Antibody mutations against a Sphingobacteriaceae helix-turn-helix protein

Target, a helix-turn-helix protein from Sphingobacteriaceae: MTNATGLKIKAIAANIRNKREKKNYTQEYLAYKLSISQNAYSKIELGYTKITLERLFQIAEILEVDAVSLINSD

Starting antibody Fv (heavy chain HC and light chain LC, each numbered sequentially): VH: EVQLEESGPELVKPGASVKISCKASGYNFKKLVINWLRQKPGQGLEWIGWVDPRHPVINEKFKDKATLTADTSSSIVYMHLSSLTSDDNAVYFCTRRKKGVGLIYWGEGTLLTVSS VL: DILMTQTPLSLPVSLGDQASISCRSSQSLLDEFGDNDLEWYLQKPGQSPTLLIYKASERFSGVPDRFSGSGSGTDFTLKISRVEAEDLGVYYCFQSYLPPYTFGAGTKLEVK

The predicted pose of the binder on its target:
Amino acid sequence: MTNATGLKIKAIAANIRNKREKKNYTQEYLAYKLSISQNAYSKIELGYTKITLERLFQIAEILEVDAVSLINSD
Amino acid sequence: EVQLEESGPELVKPGASVKISCKASGYNFKKLVINWLRQKPGQGLEWIGWVDPRHPVINEKFKDKATLTADTSSSIVYMHLSSLTSDDNAVYFCTRRKKGVGLIYWGEGTLLTVSS
Amino acid sequence: DILMTQTPLSLPVSLGDQASISCRSSQSLLDEFGDNDLEWYLQKPGQSPTLLIYKASERFSGVPDRFSGSGSGTDFTLKISRVEAEDLGVYYCFQSYLPPYTFGAGTKLEVK
């Protein structure tokens, strides 16, 4: 059973992955810019529910996108 | 299956430069990231840096010694070592991380000997 | 830089003994999701290192279950329940938490 919040978090993780891949950035690069381990970054892209708003905004800044574009399903 | 093939052993004079290569083969990855390590004779392992086609990261200890580059079209990465001295005598490994796991793909090591 | 302190540096054993190797990091390797970015490697003479344990306690595929890793944060242990001849070599702990990545100095496991 998945709730609506869990589905939204998975969608955000997928948007992050898609934006990173379009920029041809590696997970290692994102992790380095965020000052976290690559293993921790990989979990963000898998849709763990513990991602903070601060982390989301930091990712949007590195990807040079509006944070709203990471939250919306399209 | 991923395989890493390093260039062969190098014997060089002090003051020279050398370029060591690591060719990745097997399943193609569009985001090639290769780590370089140094192991001096009888000593432990040191991380030199990792090369990402856009944003290599190098250990500050090696910033004036090593330059890391990549040719993603051929899946080869390079480490250029400059101003060689006998302190640079070592085996140099390339290795790649399996995400979520660890360094499981390793080259055979490249022996560098700097002789006077 | 994260310092990795490994003890002992030399560990003579008889085959069949239990072996225990300690690794301490100068800062926590625990990520914000509860996993430790700590790995153990074995290097046999003339070979490249091979992965044994990742995330402090997870055995890599094909690694015998006589190998176990434990610990969290800054203190980590590798144990070998019954040492076999193929286990001899140098063991390294390694932090993959933040660059520059660093190894412990190594523990040479050798026959008495």

All structures and effects here are model-based predictions, untested by experiment.

Explain whether HC D52W + HC R97H + LC L98Y gains or loses predicted affinity compared with the starting sequence.

Result: It loses a great deal. In CDR-H2, HC D52 hydrogen-bonds to target T26, which tryptophan only grazes, a plausible cost. HC 97 stays marginal. LC Y98 trades packing on target I36 for packing and a backbone hydrogen bond at target Y32.

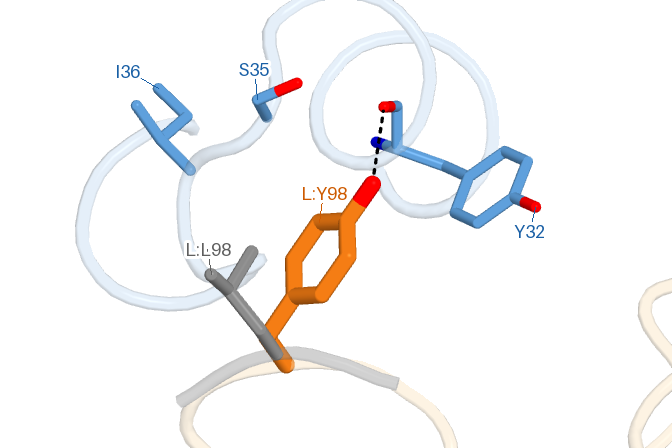
LC L98Y beside target Y32, S35 and I36, with the old side chain gray, the new one orange and the target blue. In every panel, a dashed line is a polar contact in that particular model; the text goes by what most predictions agree on, which may be fewer bonds.

Should I prioritize HC V33R + HC R54H + LC F33I?

Result: No, predicted binding falls sharply. No reliable pose emerges, so the cause is unclear. In the parent sequence, HC V33 packs against target T26 and E28, HC R54 hydrogen-bonds to the target K23 backbone, and LC F33 covers target A40, K43, I44, Y48 and K50.

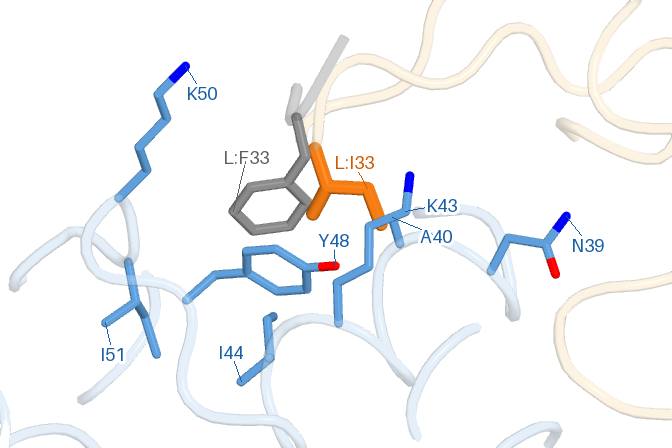
LC F33I, overlaid on the parent pose, near target A40, K43 and I44.

Does HC K99S + HC V101S weaken the modelled interaction?

Result: No, it is essentially unaffected. In CDR-H3, HC S99 replaces packing on target Q27 with hydrogen bonds to Q27 and Q38, and the HC S101 backbone bonds to target N39. These bonds may merely replace ones to water.

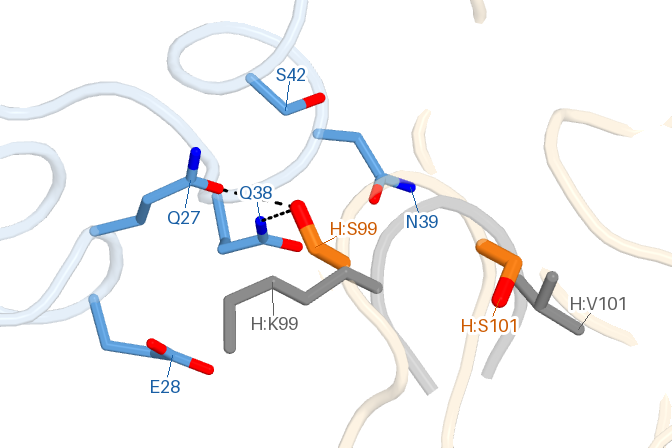
HC K99S + HC V101S near target Q27, Q38 and N39.

If we swap in HC R54L + LC F33I + LC D35S, does the binder hold on any differently?

Result: Yes, it is predicted to lose hold. HC L54 packs on target N24 and Y25 without arginine's hydrogen bond, and LC I33 no longer reaches target I44, Y48 or K50. Target K43 loses its salt bridges to both LC 35 and the unmutated LC D31, which probably contributes.

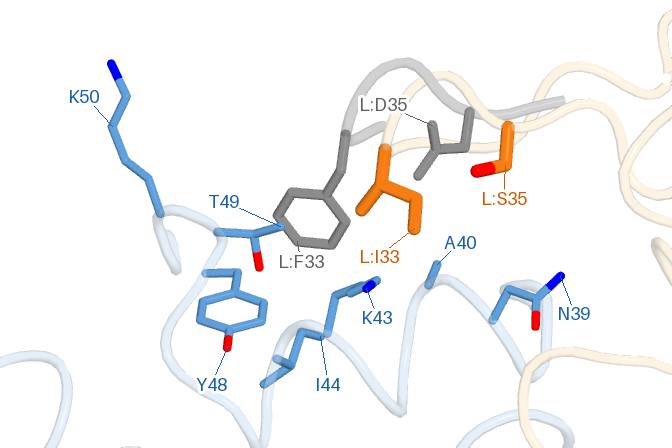
LC F33I + LC D35S near target N39, A40 and K43.

Explain whether HC V33Y + LC F33I + LC Y97F gains or loses predicted affinity.

Result: It loses heavily, with no dependable pose. LC Y97 only brushes target I36 and S37 in the parent, and the previous mutant still docked with LC F33I. Suspicion therefore falls on HC 33, where tyrosine, like arginine earlier, may be too large to fit against target T26 and E28.

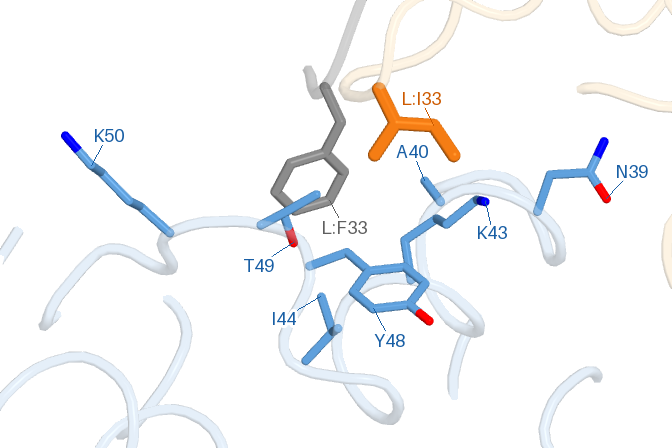
LC F33I near target A40, K43 and I44.

Should I prioritize LC F33Y + LC Y97F?

Result: No particular reason; predicted binding is about unchanged. LC Y33 keeps an aromatic ring on target A40, K43 and I44, exchanging Y48 and K50 for T49. LC 97 remains peripheral, so its hydroxyl seems dispensable.

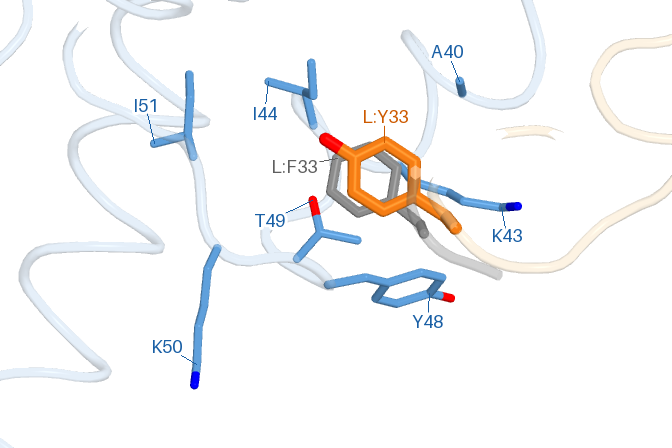
LC F33Y beside target A40, K43, I44 and T49.

Does HC K99L + LC P99V weaken the modelled interaction?

Result: No, it stays much the same. HC L99 packs on target Q27 and Q38, while LC V99 rests on target Y32 as proline did. HC 99 appears permissive, tolerating both a small polar and a hydrophobic replacement.

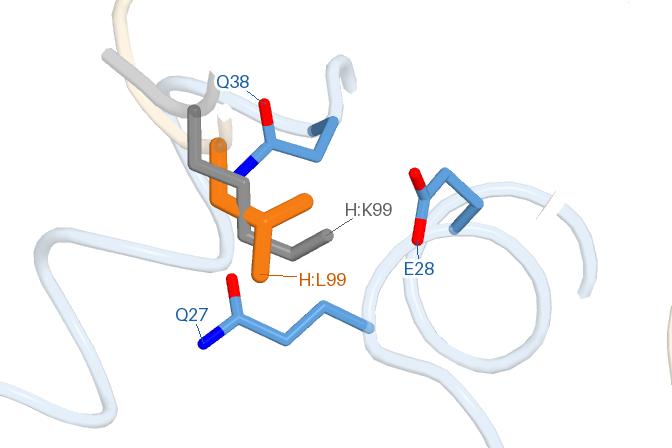
HC K99L near target Q27, E28 and Q38.

If we swap in HC R54E + LC D35Y + LC D37L, does the binder hold on any differently?

Result: Yes, its predicted hold is far weaker. HC E54 loses the bond to the target K23 backbone. LC Y35 touches target K43 but cannot pair with its charge, and LC D31's salt bridge also goes. LC L37 cannot make aspartate's hydrogen bonds to target S37 and N39. Stripping these polar partners from CDR-L1 is a likely cause.

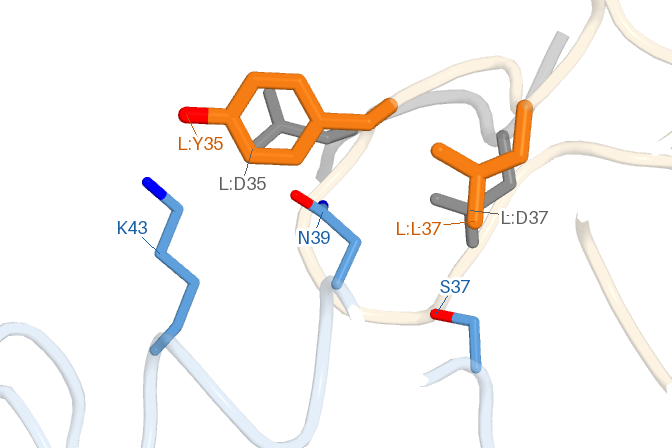
LC D35Y + LC D37L near target S37, N39 and K43.

Explain whether HC D52E + LC D37Q gains or loses predicted affinity.

Result: It loses a lot, despite conservative chemistry. HC E52 still bonds to target T26, and LC Q37 to target N39, but the bond to target S37 and LC D31's bridge to target K43 disappear. Each side chain is one carbon longer, perhaps disturbing a close fit.

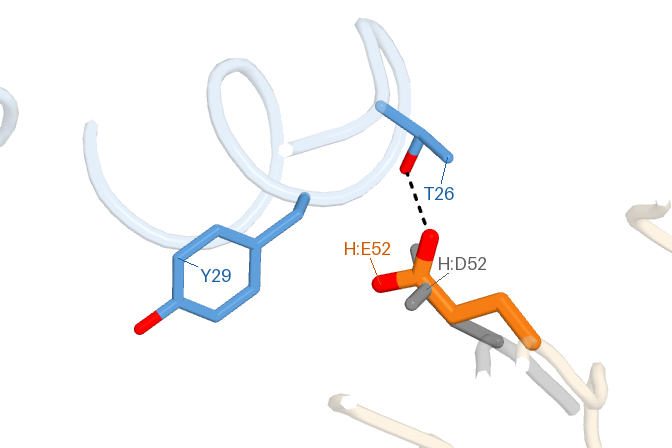
HC D52E beside target T26 and Y29.

Should I prioritize HC D52N + LC F33V?

Result: No, predicted binding falls. HC N52 preserves the hydrogen bond to target T26, but the smaller LC V33 misses target I44. Nearby, LC D31 loses its bridge to target K43, and LC D37 its bond to target N39. The ring may help seat the whole loop, though the lost HC charge could also matter.

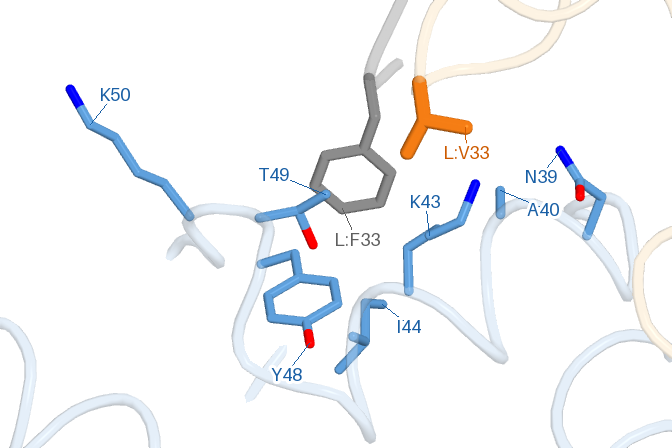
LC F33V near target A40, K43 and T49.

Does HC R54K + LC D31E weaken the modelled interaction?

Result: No, it tightens, and this mutant becomes the parent sequence. HC K54 packs on target N24 in place of bonding to the K23 backbone. LC E31 keeps the packing on target A40 and the bridge to K43, and LC D37 adds packing on target N39. Glutamate's reach may suit the bridge, but the contacts do not clearly explain the gain.

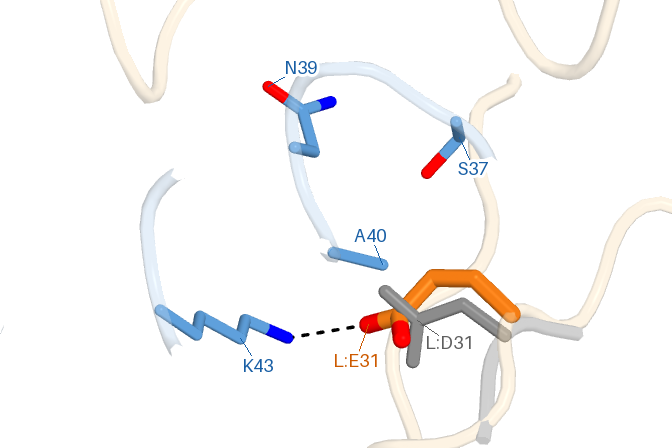
LC D31E near target N39, A40 and K43.

If we swap in HC K30R + HC G100D, does the binder hold on any differently?

Result: Not really; predicted binding matches the new parent. HC 30 makes no lasting contact either way. HC G100 only skims target N39, whereas aspartate hydrogen-bonds to target S42, without evident benefit.

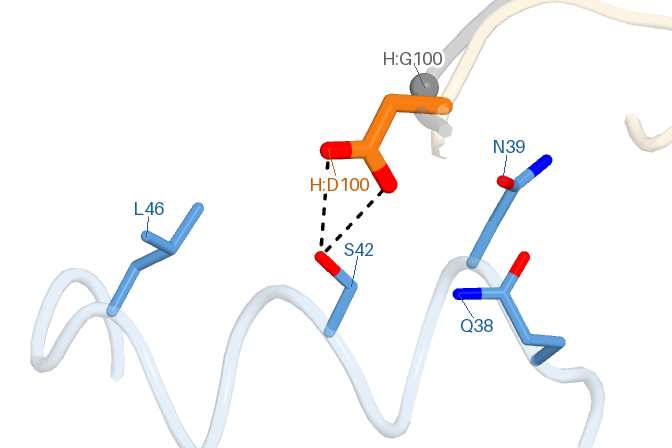
HC G100D near target N39 and S42.

Explain whether HC G100D + LC F33L + LC Y97T gains or loses predicted affinity.

Result: It loses affinity. HC D100 again bonds to target S42, and LC 97 remains marginal. LC L33 keeps target K43 and T49 but lets go of A40 and I44, suggesting that leucine cannot cover this patch as a flat ring does.

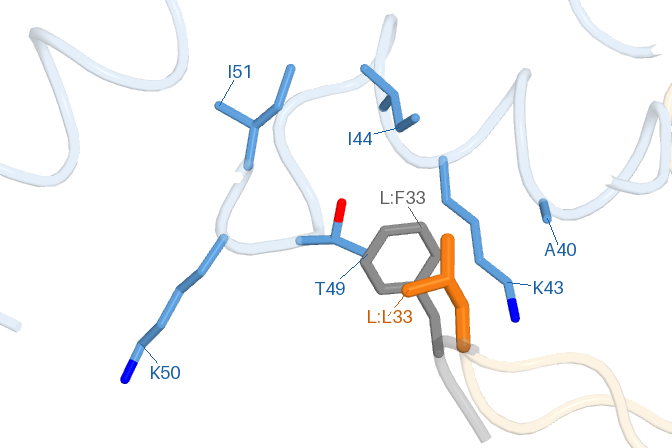
LC F33L near target A40, K43, I44 and T49.

Should I prioritize HC H55W + LC F33Y + LC D37L?

Result: No, predicted binding drops. HC W55 packs on target Y25 and Y29 like histidine, and LC Y33 keeps its packing while adding a backbone hydrogen bond with target K43. LC L37 forfeits the bonds to target S37 and N39, the likeliest cost, although LC E31 and D35 now bond to N39.

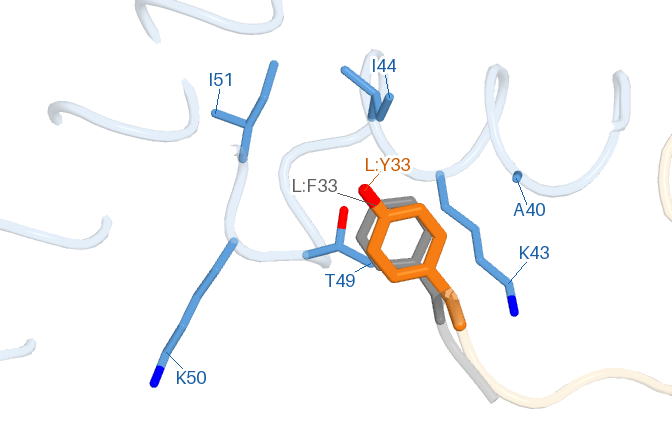
LC F33Y beside target A40, K43, I44 and T49.

Does HC K31D + HC P56K + HC G100D weaken the modelled interaction?

Result: No, it tightens, making this the parent sequence. HC 31 shifts from grazing target E21 to grazing R20 and T26, where a negative charge may suit the arginine. HC 56 makes no stable contact, and HC D100 bonds to target S42. The unmutated HC W50 and LC Y101 gain hydrogen bonds to target E28. Since HC G100D brought no gain earlier, its companions probably matter, but neither is tested alone.

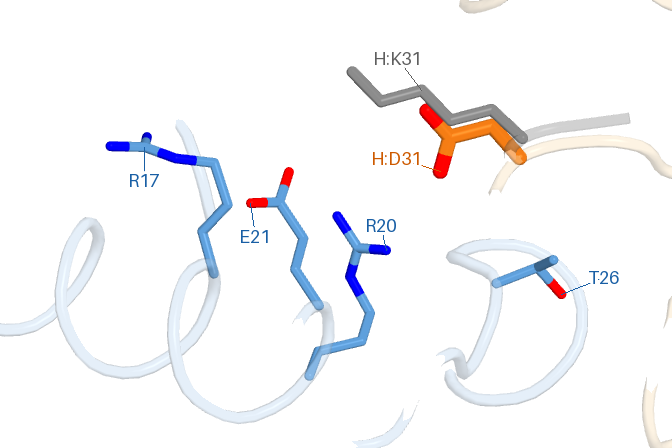
HC K31D near target R20, E21 and T26.

If we swap in HC H55V + LC Y97D, does the binder hold on any differently?

Result: Yes, it is predicted to lose hold. HC V55 touches target Y29 but not Y25, and neighbouring HC W50 loses its bond to target E28 and packing on Y29. LC D97 stays peripheral. New bonds from HC R97 to target Q38 and N39 apparently do not compensate.

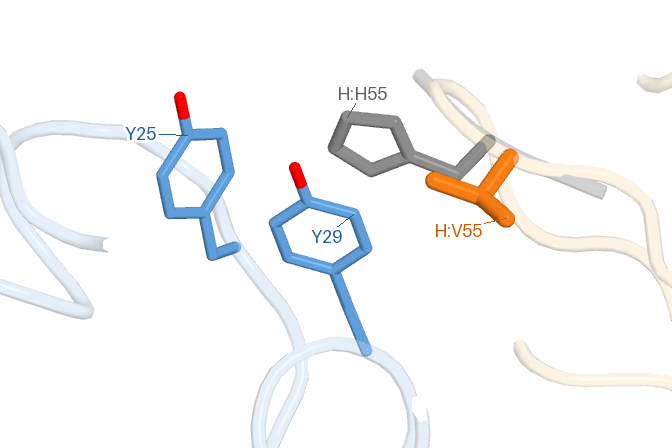
HC H55V beside target Y25 and Y29.

The best design carries HC K31D + HC R54K + HC P56K + HC G100D + LC D31E and is predicted to bind far better than the start: VH: EVQLEESGPELVKPGASVKISCKASGYNFKDLVINWLRQKPGQGLEWIGWVDPKHKVINEKFKDKATLTADTSSSIVYMHLSSLTSDDNAVYFCTRRKKDVGLIYWGEGTLLTVSS VL: DILMTQTPLSLPVSLGDQASISCRSSQSLLEEFGDNDLEWYLQKPGQSPTLLIYKASERFSGVPDRFSGSGSGTDFTLKISRVEAEDLGVYYCFQSYLPPYTFGAGTKLEVK

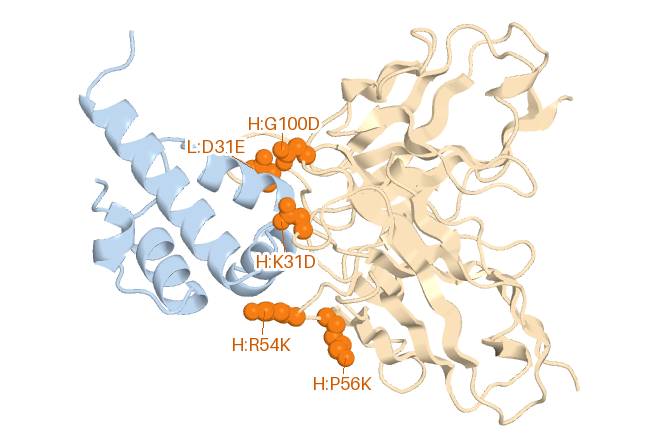
The final complex, with the target pale blue, the binder pale orange and mutated side chains as orange spheres.

So what does this target want from a binder?

The predictions favor an acidic CDR-L1: LC E31 and D35 paired with target K43, LC E32 with target R55, and LC D37 bonded to target S37 and N39. LC 33 suits phenylalanine or tyrosine over target A40, K43 and I44, while LC L98 packs on target S35 and I36.

On the heavy chain, they favor compact V33 and short D52 at target T26, K54 by the target K23 backbone, and H55, W50 and V57 against the target's tyrosines 25, 29 and 32. HC W50 and LC Y101 supply hydrogen bonds to target E28, and HC D100 to target S42. HC 99 appears tolerant.

The changes to avoid are bulk at HC 33, aliphatic residues at LC 33, loss of the CDR-L1 acids, and replacement of HC D52 or H55, though each was tested only alongside other mutations. An extra hydrogen bond does not by itself ensure better predicted binding.